User: What chemical problem does this site on a nitroreductase family deazaflavin-dependent oxidoreductase, from the Terrabacteria group, pose for a nanobody?

Target: MTPVDLSQFADEEYCHLTTRGRITGKPHEIEIWFVVHNGALYLMSGGMDKSDWVKNLLKDPNVAIRIAGQTFNATAALLEDKTIEREVRMKMTIKYNEWEGNDPSEWARTALAVGFEIKEN

Starting nanobody: QVQLVESGGGLVQAGGSLRLSCAASGLTVYSYTMAWFRRAPGKEREFVAAIIRFDTARYYADSVKGRFTISRDHAKNTVSLQMNSLRPEDTAVYYCAATSGDDDEGYDDEENYDYWGQGTRVTVSA

Structure prediction before any mutation:
């Protein structure tokens, strides 16, 4: 049974991801776009696996996620399920389609998707 | 030629808000990691916020988390810093900076930034 359902946060504009710096060992918190799909959280990287937050979580997948003031511990993994990936990319485009000056659909189609399994405390 | 021009600075009372803007030419703000740094009177320049190239990820200095928001407008080719709940210690000249580097581990190190604006002054009165 998945204990935490993040659907109540689906309309929040940003989440905050804390990864452990792979070089320094220090926590690095970013504010970033996210979507919720089937109660789980997904992020995307336009820098692919070269982004520092992706490199950090590939070395240490134990991360923290903060949404609307609530903090959850999570395990991160690259998203490999094609059906979920398609739905996540669609939701990302819909949720952020109103960003000024750019159509995010190309980014959402091509960026590297990362899923997060929430851990109870 | 790359130019970064900051605007929006001024005098504001503590608890107030300001929005800084950085207009870029000669580069695309999406393709560069864009950052704000500040220099308070008598202090060294320090990192404030960054928004990562090709990405939606944003970093903030601990002293401004929850109060400042960095954002990008691709159509206007600008980067903004929304500053809320301002304090006297936020008084500084604020600089926009840009780098095309791929390694964003050094997002808070001014030596990693290739292009700099001339700065805009923010004064927060008690």

Model: The site mixes acidic and basic side chains with tryptophans, isoleucines and exposed backbone. A binder has to cover the greasy parts while replacing the water it strips from polar groups. All structures and binding changes here are computed, not measured.

The starting nanobody, numbered sequentially along its chain, lays its CDR2 loop along target residues Ile30 to Trp33, while its acidic CDR3 loop approaches target Arg22 and Asp52.

User: Does G106H bring stronger binding than the starting design?

Model: Yes, predicted binding strengthens, and this candidate becomes the incumbent. Neither glycine nor histidine at this CDR3 position holds a steady target contact, so the benefit may be indirect. Binder Asp55 gains packing on target Ser45, and binder Asp103 no longer sits near the like charge of target Asp52, although binder Ala57 loses target Ile32.

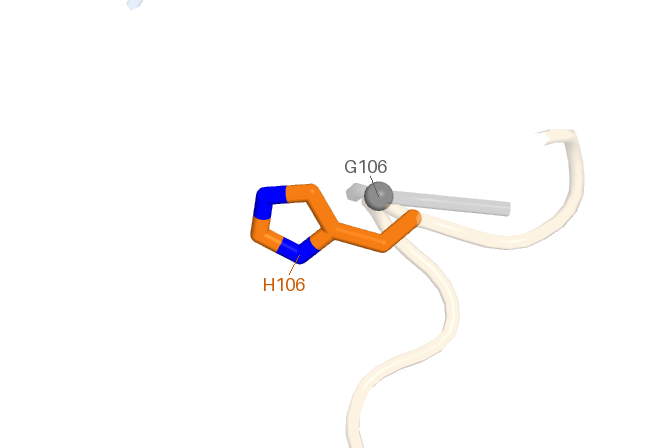
G106H is shown with the old residue gray and the new orange; target residues, otherwise blue, are too distant to appear. Throughout, dashed lines are the polar contacts of just the one model drawn; a bond that most other predictions lack is treated as absent in the text.

User: Is the candidate with D55H and R58V stronger or weaker than the incumbent?

Model: Far weaker in the prediction, with no reliable placement. In the incumbent's CDR2, Asp55 hydrogen-bonds to target Ser51 and the Gly46 backbone, while binder Arg58 bonds to target Tyr14 and pairs backbones with Glu31. Either replacement could disrupt this polar network.

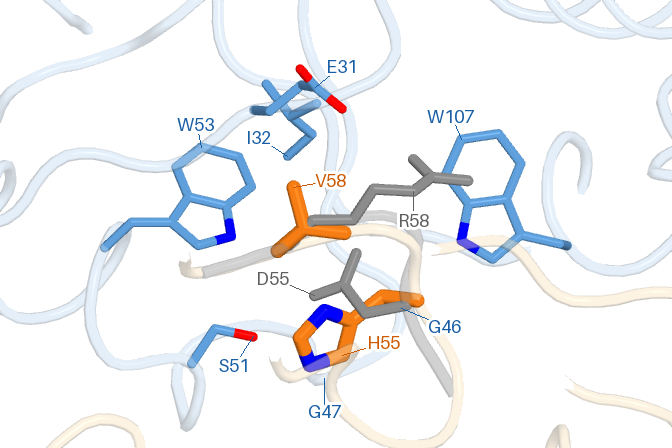
D55H and R58V are laid onto the earlier pose near target Glu31, Gly46 and Ser51.

User: Consider Y30V, A57I, R58I and E105V. Do they raise, lower or preserve binding?

Model: They lower predicted binding sharply, leaving no trustworthy pose. Binder Tyr30, in CDR1, only grazes target Trp107 in the incumbent, and binder Ala57 rests against target Ile30. The new hydrocarbon side chains cannot reproduce binder Arg58's hydrogen bond to target Tyr14 or binder Glu105's salt bridge to target Arg22, which may contribute.

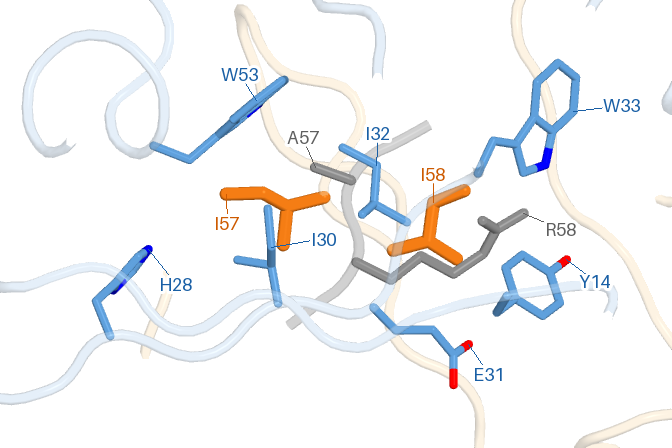
R58I and A57I appear with target Tyr14, Ile30 and Glu31.

User: Do Y30F and T56G strengthen binding?

Model: No, modelled binding weakens greatly, and the pose is uncertain. Binder Thr56 lies against target Trp33 and Trp107. Glycine removes that side chain and loosens the backbone, plausibly costing more than the hydroxyl taken from binder Tyr30, though the edits are not separated.

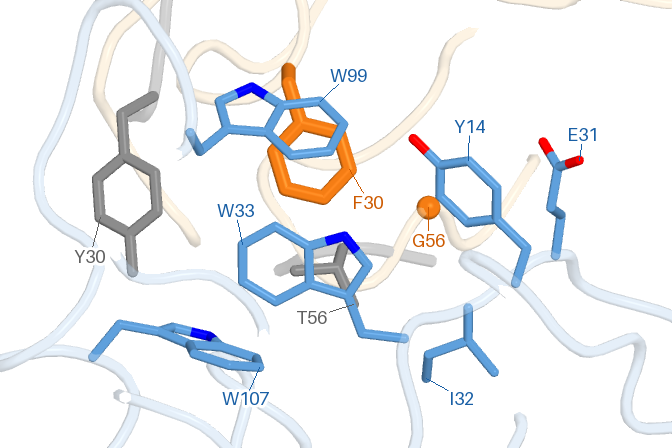
T56G and Y30F appear with target Trp33 and Trp107.

User: Is the Y30S, F54H, E111D and N112Y candidate stronger or weaker?

Model: Weaker, as computed. Binder Phe54 only brushes target Gly46, Gly47 and Trp107, whereas His54 makes backbone hydrogen bonds with those glycines. Binder Ser30 loses the faint touch on target Trp107, and CDR3 positions 111 and 112 have no lasting contact before or after. These contacts do not explain the decline.

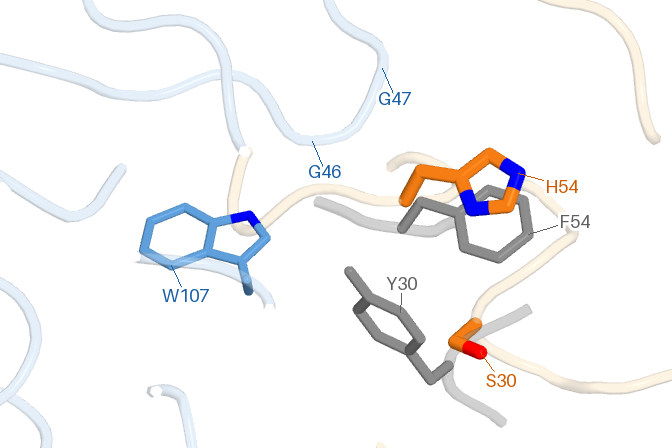
F54H and Y30S appear with target Gly46, Gly47 and Trp107.

User: Take F54L, T56V, R58D and E105F. Does binding rise, fall or hold?

Model: It is predicted to fall steeply, with no dependable pose. The edits alter the binder's light contact with the target glycines, its packing on the tryptophans and its salt bridge to Arg22. Binder Asp58 would also put an acid beside target Glu31. Any of these could matter.

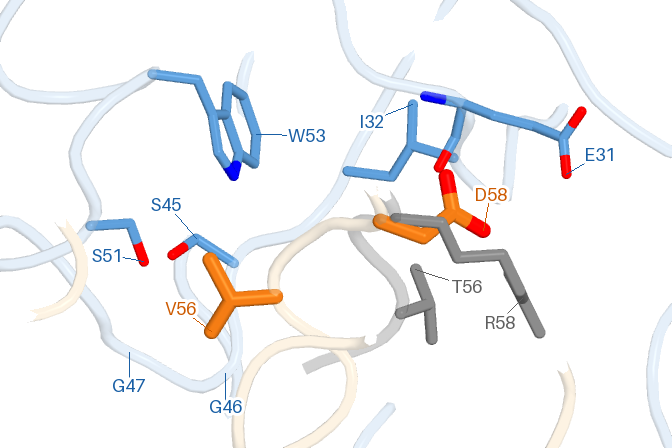
R58D and T56V are overlaid on the earlier pose, with target Glu31, Ile32 and Trp53.

User: Does R58Y alone give stronger binding than the incumbent?

Model: No, computed binding is much weaker, and no convincing complex forms. Backbone pairing with target Glu31 is in principle open to tyrosine too, so the loss points to the binder's arginine side chain. Its flexible reach and positive charge probably suit target Tyr14 and Glu31 better than a rigid, neutral ring.

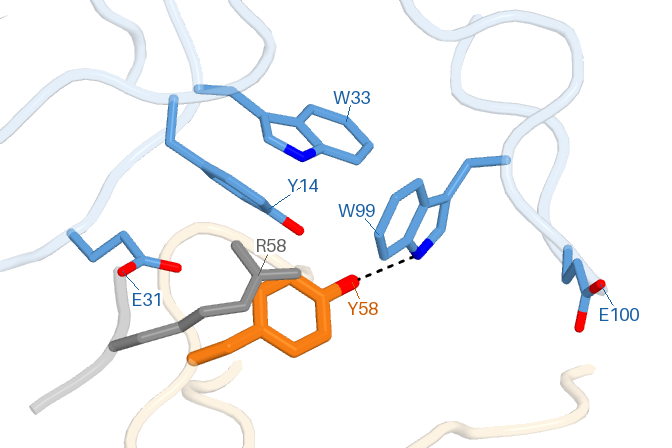
R58Y is shown with target Tyr14, Glu31 and Trp33.

User: Do Y30V, Y59F, D104A and E105V make a stronger or weaker binder?

Model: A far weaker one by prediction, with its placement unresolved. Besides changing the light touch on target Trp107, they remove binder groups that can make polar links: Tyr59 and Asp104 hydrogen-bond to target Asp52 in the incumbent, and binder Glu105 pairs with target Arg22. No single edit can be blamed.

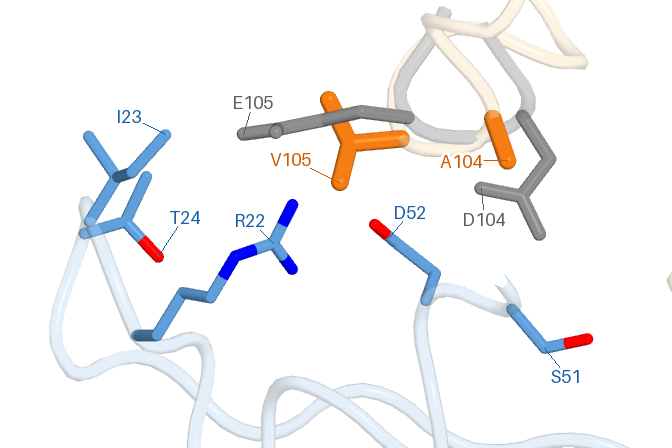
E105V and D104A appear with target Arg22, Ile23 and Asp52.

User: Consider T56G, S100R, D104V and D109P. What happens to binding?

Model: It drops heavily in the model, which settles on no pose. Binder Ser100 and Asp109 have no steady contacts to lose, though proline could reshape CDR3. Binder Asp104's link to target Asp52 is at risk, and glycine again removes the side chain lying on the target tryptophans, a recurring suspect.

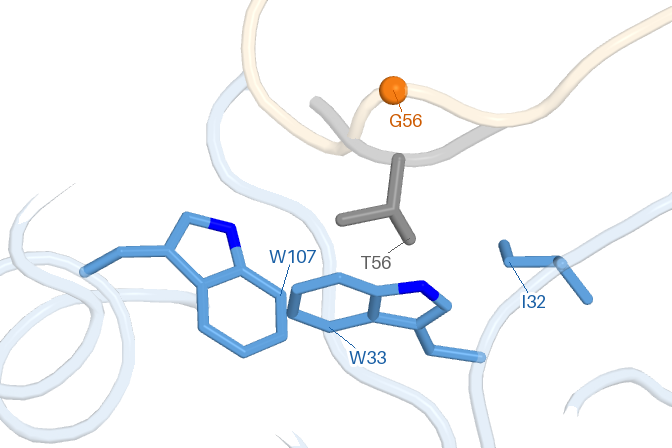
T56G is shown with target Ile32, Trp33 and Trp107.

User: Does D55W improve on the incumbent?

Model: No, expected binding is far weaker, without a credible pose. Binder Asp55 fits against target Ser45 and bonds to Gly46 and Ser51. Tryptophan is probably too bulky for this loop and cannot accept hydrogen bonds as a carboxylate does.

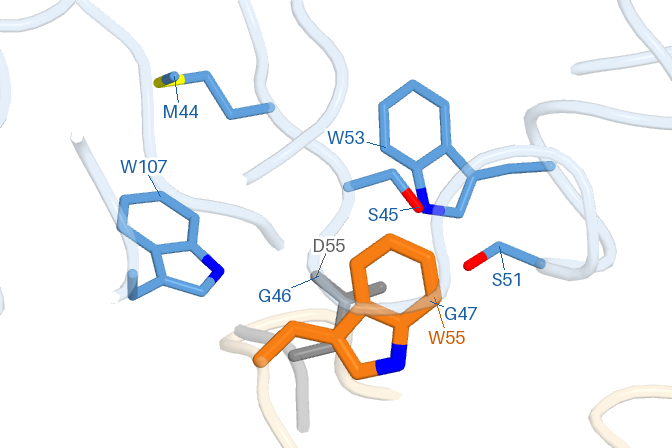
D55W is laid onto the earlier pose among target Ser45, Gly46, Ser51 and Trp53.

User: Is the T56D candidate stronger or weaker?

Model: Much weaker in the prediction, and it cannot be placed reliably. Where binder Thr56 covers target Trp33 and Trp107, aspartate would press a charge against aromatic surface, probably shedding water with little compensation.

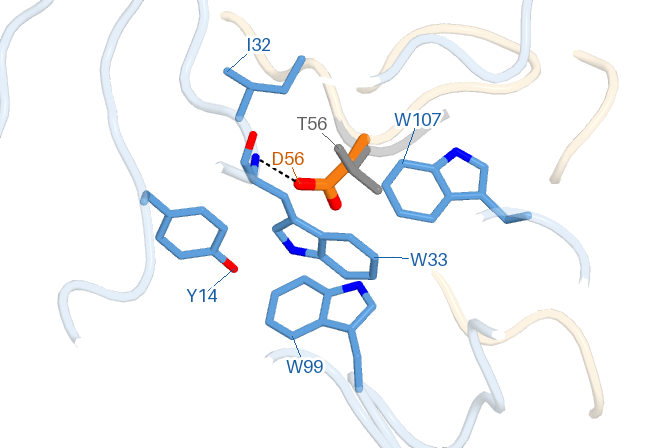
T56D is shown with target Trp33, Trp99 and Trp107.

User: Take D104I and D108E. Do they raise, lower or preserve binding?

Model: They raise predicted binding and join G106H in the new incumbent. Binder Asp104 hydrogen-bonds to target Asp52 but brings like charges together. Ile104 bonds to it through backbone without that repulsion, a plausible benefit. Binder position 108 has no steady contact either way, though its contribution cannot be excluded.

Elsewhere, binder Arg72 and His74 engage target Glu100, and binder Ala57 regains target Ile32. Binder Asp55 loses its packing on target Ser45, and binder Glu105 its salt bridge to target Arg22.

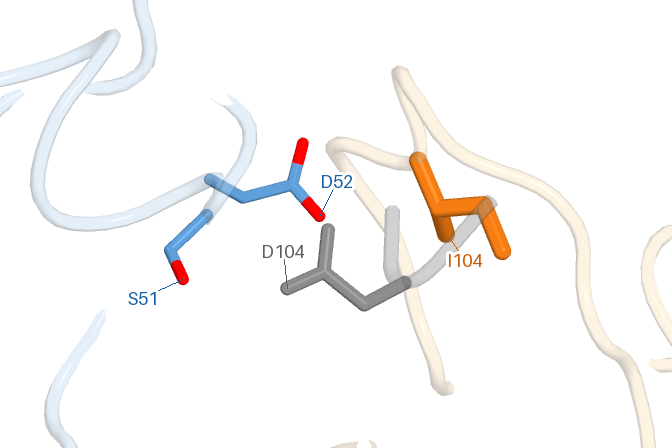
D104I is shown with target Ser51 and Asp52.

User: Does Y107R bring stronger binding than this incumbent?

Model: No, modelled binding weakens. In CDR3, Tyr107 both hydrogen-bonds to and lies against target Asp52. Arginine forms a salt bridge instead, but binder Tyr60, Asp103 and Glu105 lose contacts with target Glu31, Lys55 and His28, respectively. The new charge pair apparently does not repay those losses.

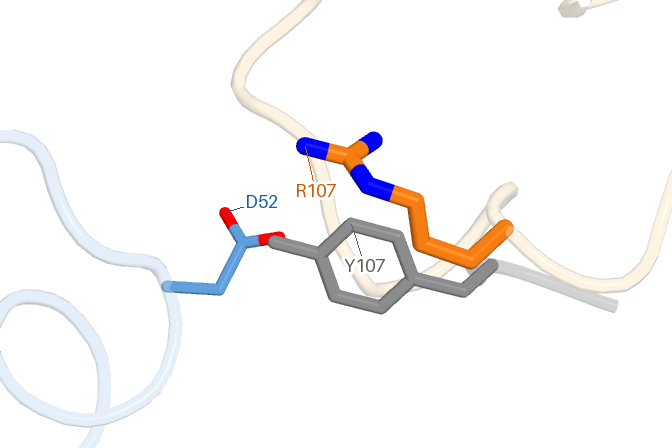
Y107R is shown beside target Asp52.

User: Is the candidate with F54Y, I104D, H106G and E108D stronger or weaker?

Model: Weaker, by prediction. It amounts to the starting design plus F54Y. In the incumbent, binder Phe54 now pairs backbones with target Gly46, and binder His106 rests on target Thr24 and His28. Tyr54 only skims the target, Gly106 loses that packing, and binder Asp104 again puts its charge near target Asp52. The links to target Glu100 also vanish, so the tyrosine cannot be judged separately from the reversions.

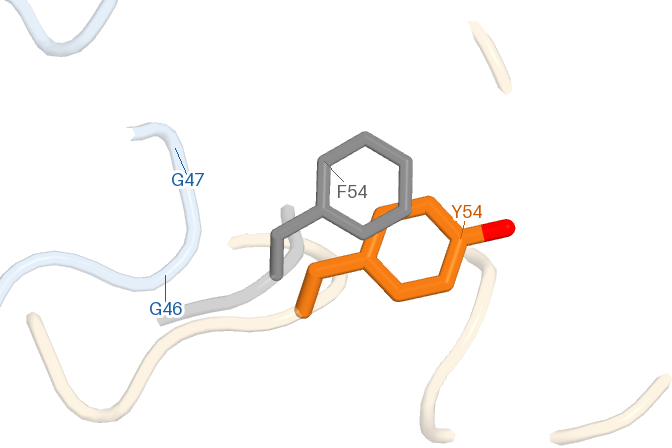
F54Y is shown with target Gly46 and Gly47.

User: Consider T56H, S100T, H106G and N112D. Does binding rise, fall or hold?

Model: Computed binding rises, making this candidate the incumbent. Like threonine, binder His56 bonds to the backbone of target Trp33 and lies against Trp33 and Trp107, though contact with Trp99 goes. Its ring may suit these aromatic neighbours. Binder Gly106 trades histidine's packing for a backbone hydrogen bond to target Asp52, while binder positions 100 and 112 remain without steady contacts.

Binder Asp55 gains contacts with target Ser45 and Gly46, and binder Asp102 with target Lys55, while some contacts to target Ile30, Glu31 and Asp52 disappear. The credit belongs to the combination.

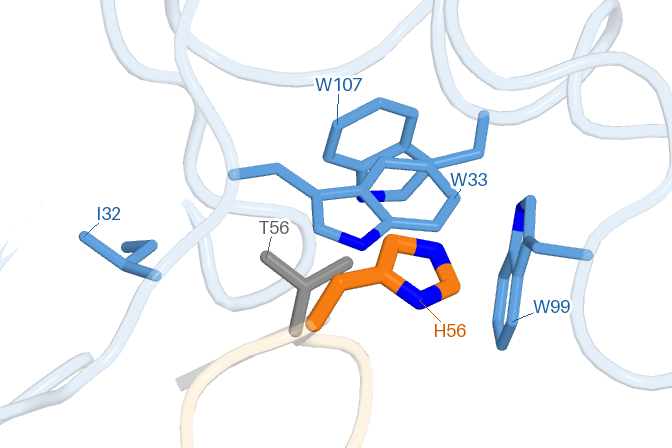
T56H is shown with target Trp33, Trp99 and Trp107.

User: Does D55V strengthen binding over the incumbent?

Model: No, predicted binding weakens greatly. Binder Val55 still touches target Ser45 but loses aspartate's hydrogen bonds to target Trp53 and the Gly46 and Gly47 backbone. Binder Gly106 also loses its bond to target Asp52. Filling this space seems insufficient without hydrogen-bond acceptors.

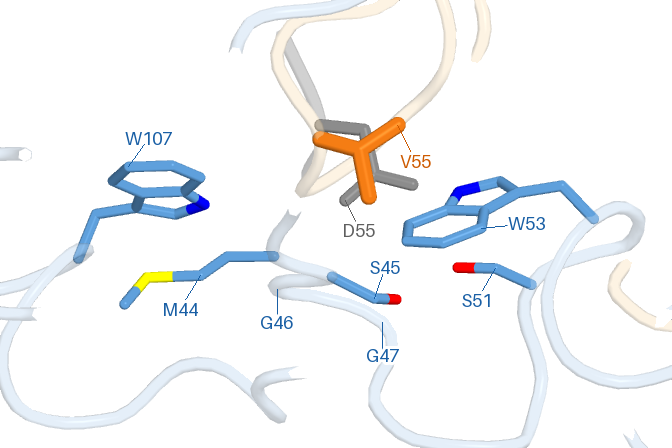
D55V is shown with target Ser45, Gly46, Gly47 and Trp53.

User: Which design is best overall?

Model: The incumbent carrying T56H, S100T, D104I, D108E and N112D, with binder position 106 back to glycine. It is predicted to bind far better than the start, with a confidently modelled interface.

Final nanobody: QVQLVESGGGLVQAGGSLRLSCAASGLTVYSYTMAWFRRAPGKEREFVAAIIRFDHARYYADSVKGRFTISRDHAKNTVSLQMNSLRPEDTAVYYCAATTGDDIEGYEDEEDYDYWGQGTRVTVSA

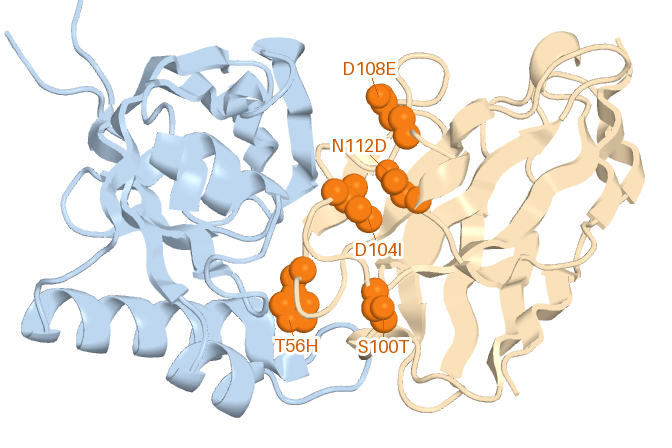
The final complex shows the target pale blue and the binder pale orange, with side chains that differ from the start as orange spheres.

User: What does this target want from a binder?

Model: The clearest predicted preferences lie in CDR2. They favor a small hydrogen-bond acceptor, binder Asp55, facing the target's glycine loop and Trp53. They favor histidine or threonine at binder position 56 against target Trp33 and Trp107, and the long, positive binder Arg58 beside target Tyr14 and Glu31.

In CDR3, the predictions favor Tyr107 over arginine against target Asp52. With evidence only from combined edits, they also favor an uncharged residue at binder position 104 and keeping binder Glu105, which ends up hydrogen-bonded to target Arg22 through Thr24 and His28. Salt bridges complete the modelled interface, joining binder Lys65, Arg72, Asp103 and Glu108 to target Glu29, Glu100, Lys55 and Lys26, respectively.

On the binder, the predictions argue against bulky or greasy residues at 55, aspartate and probably glycine at 56, replacing Arg58, and adding a salt bridge at the expense of the surrounding contacts.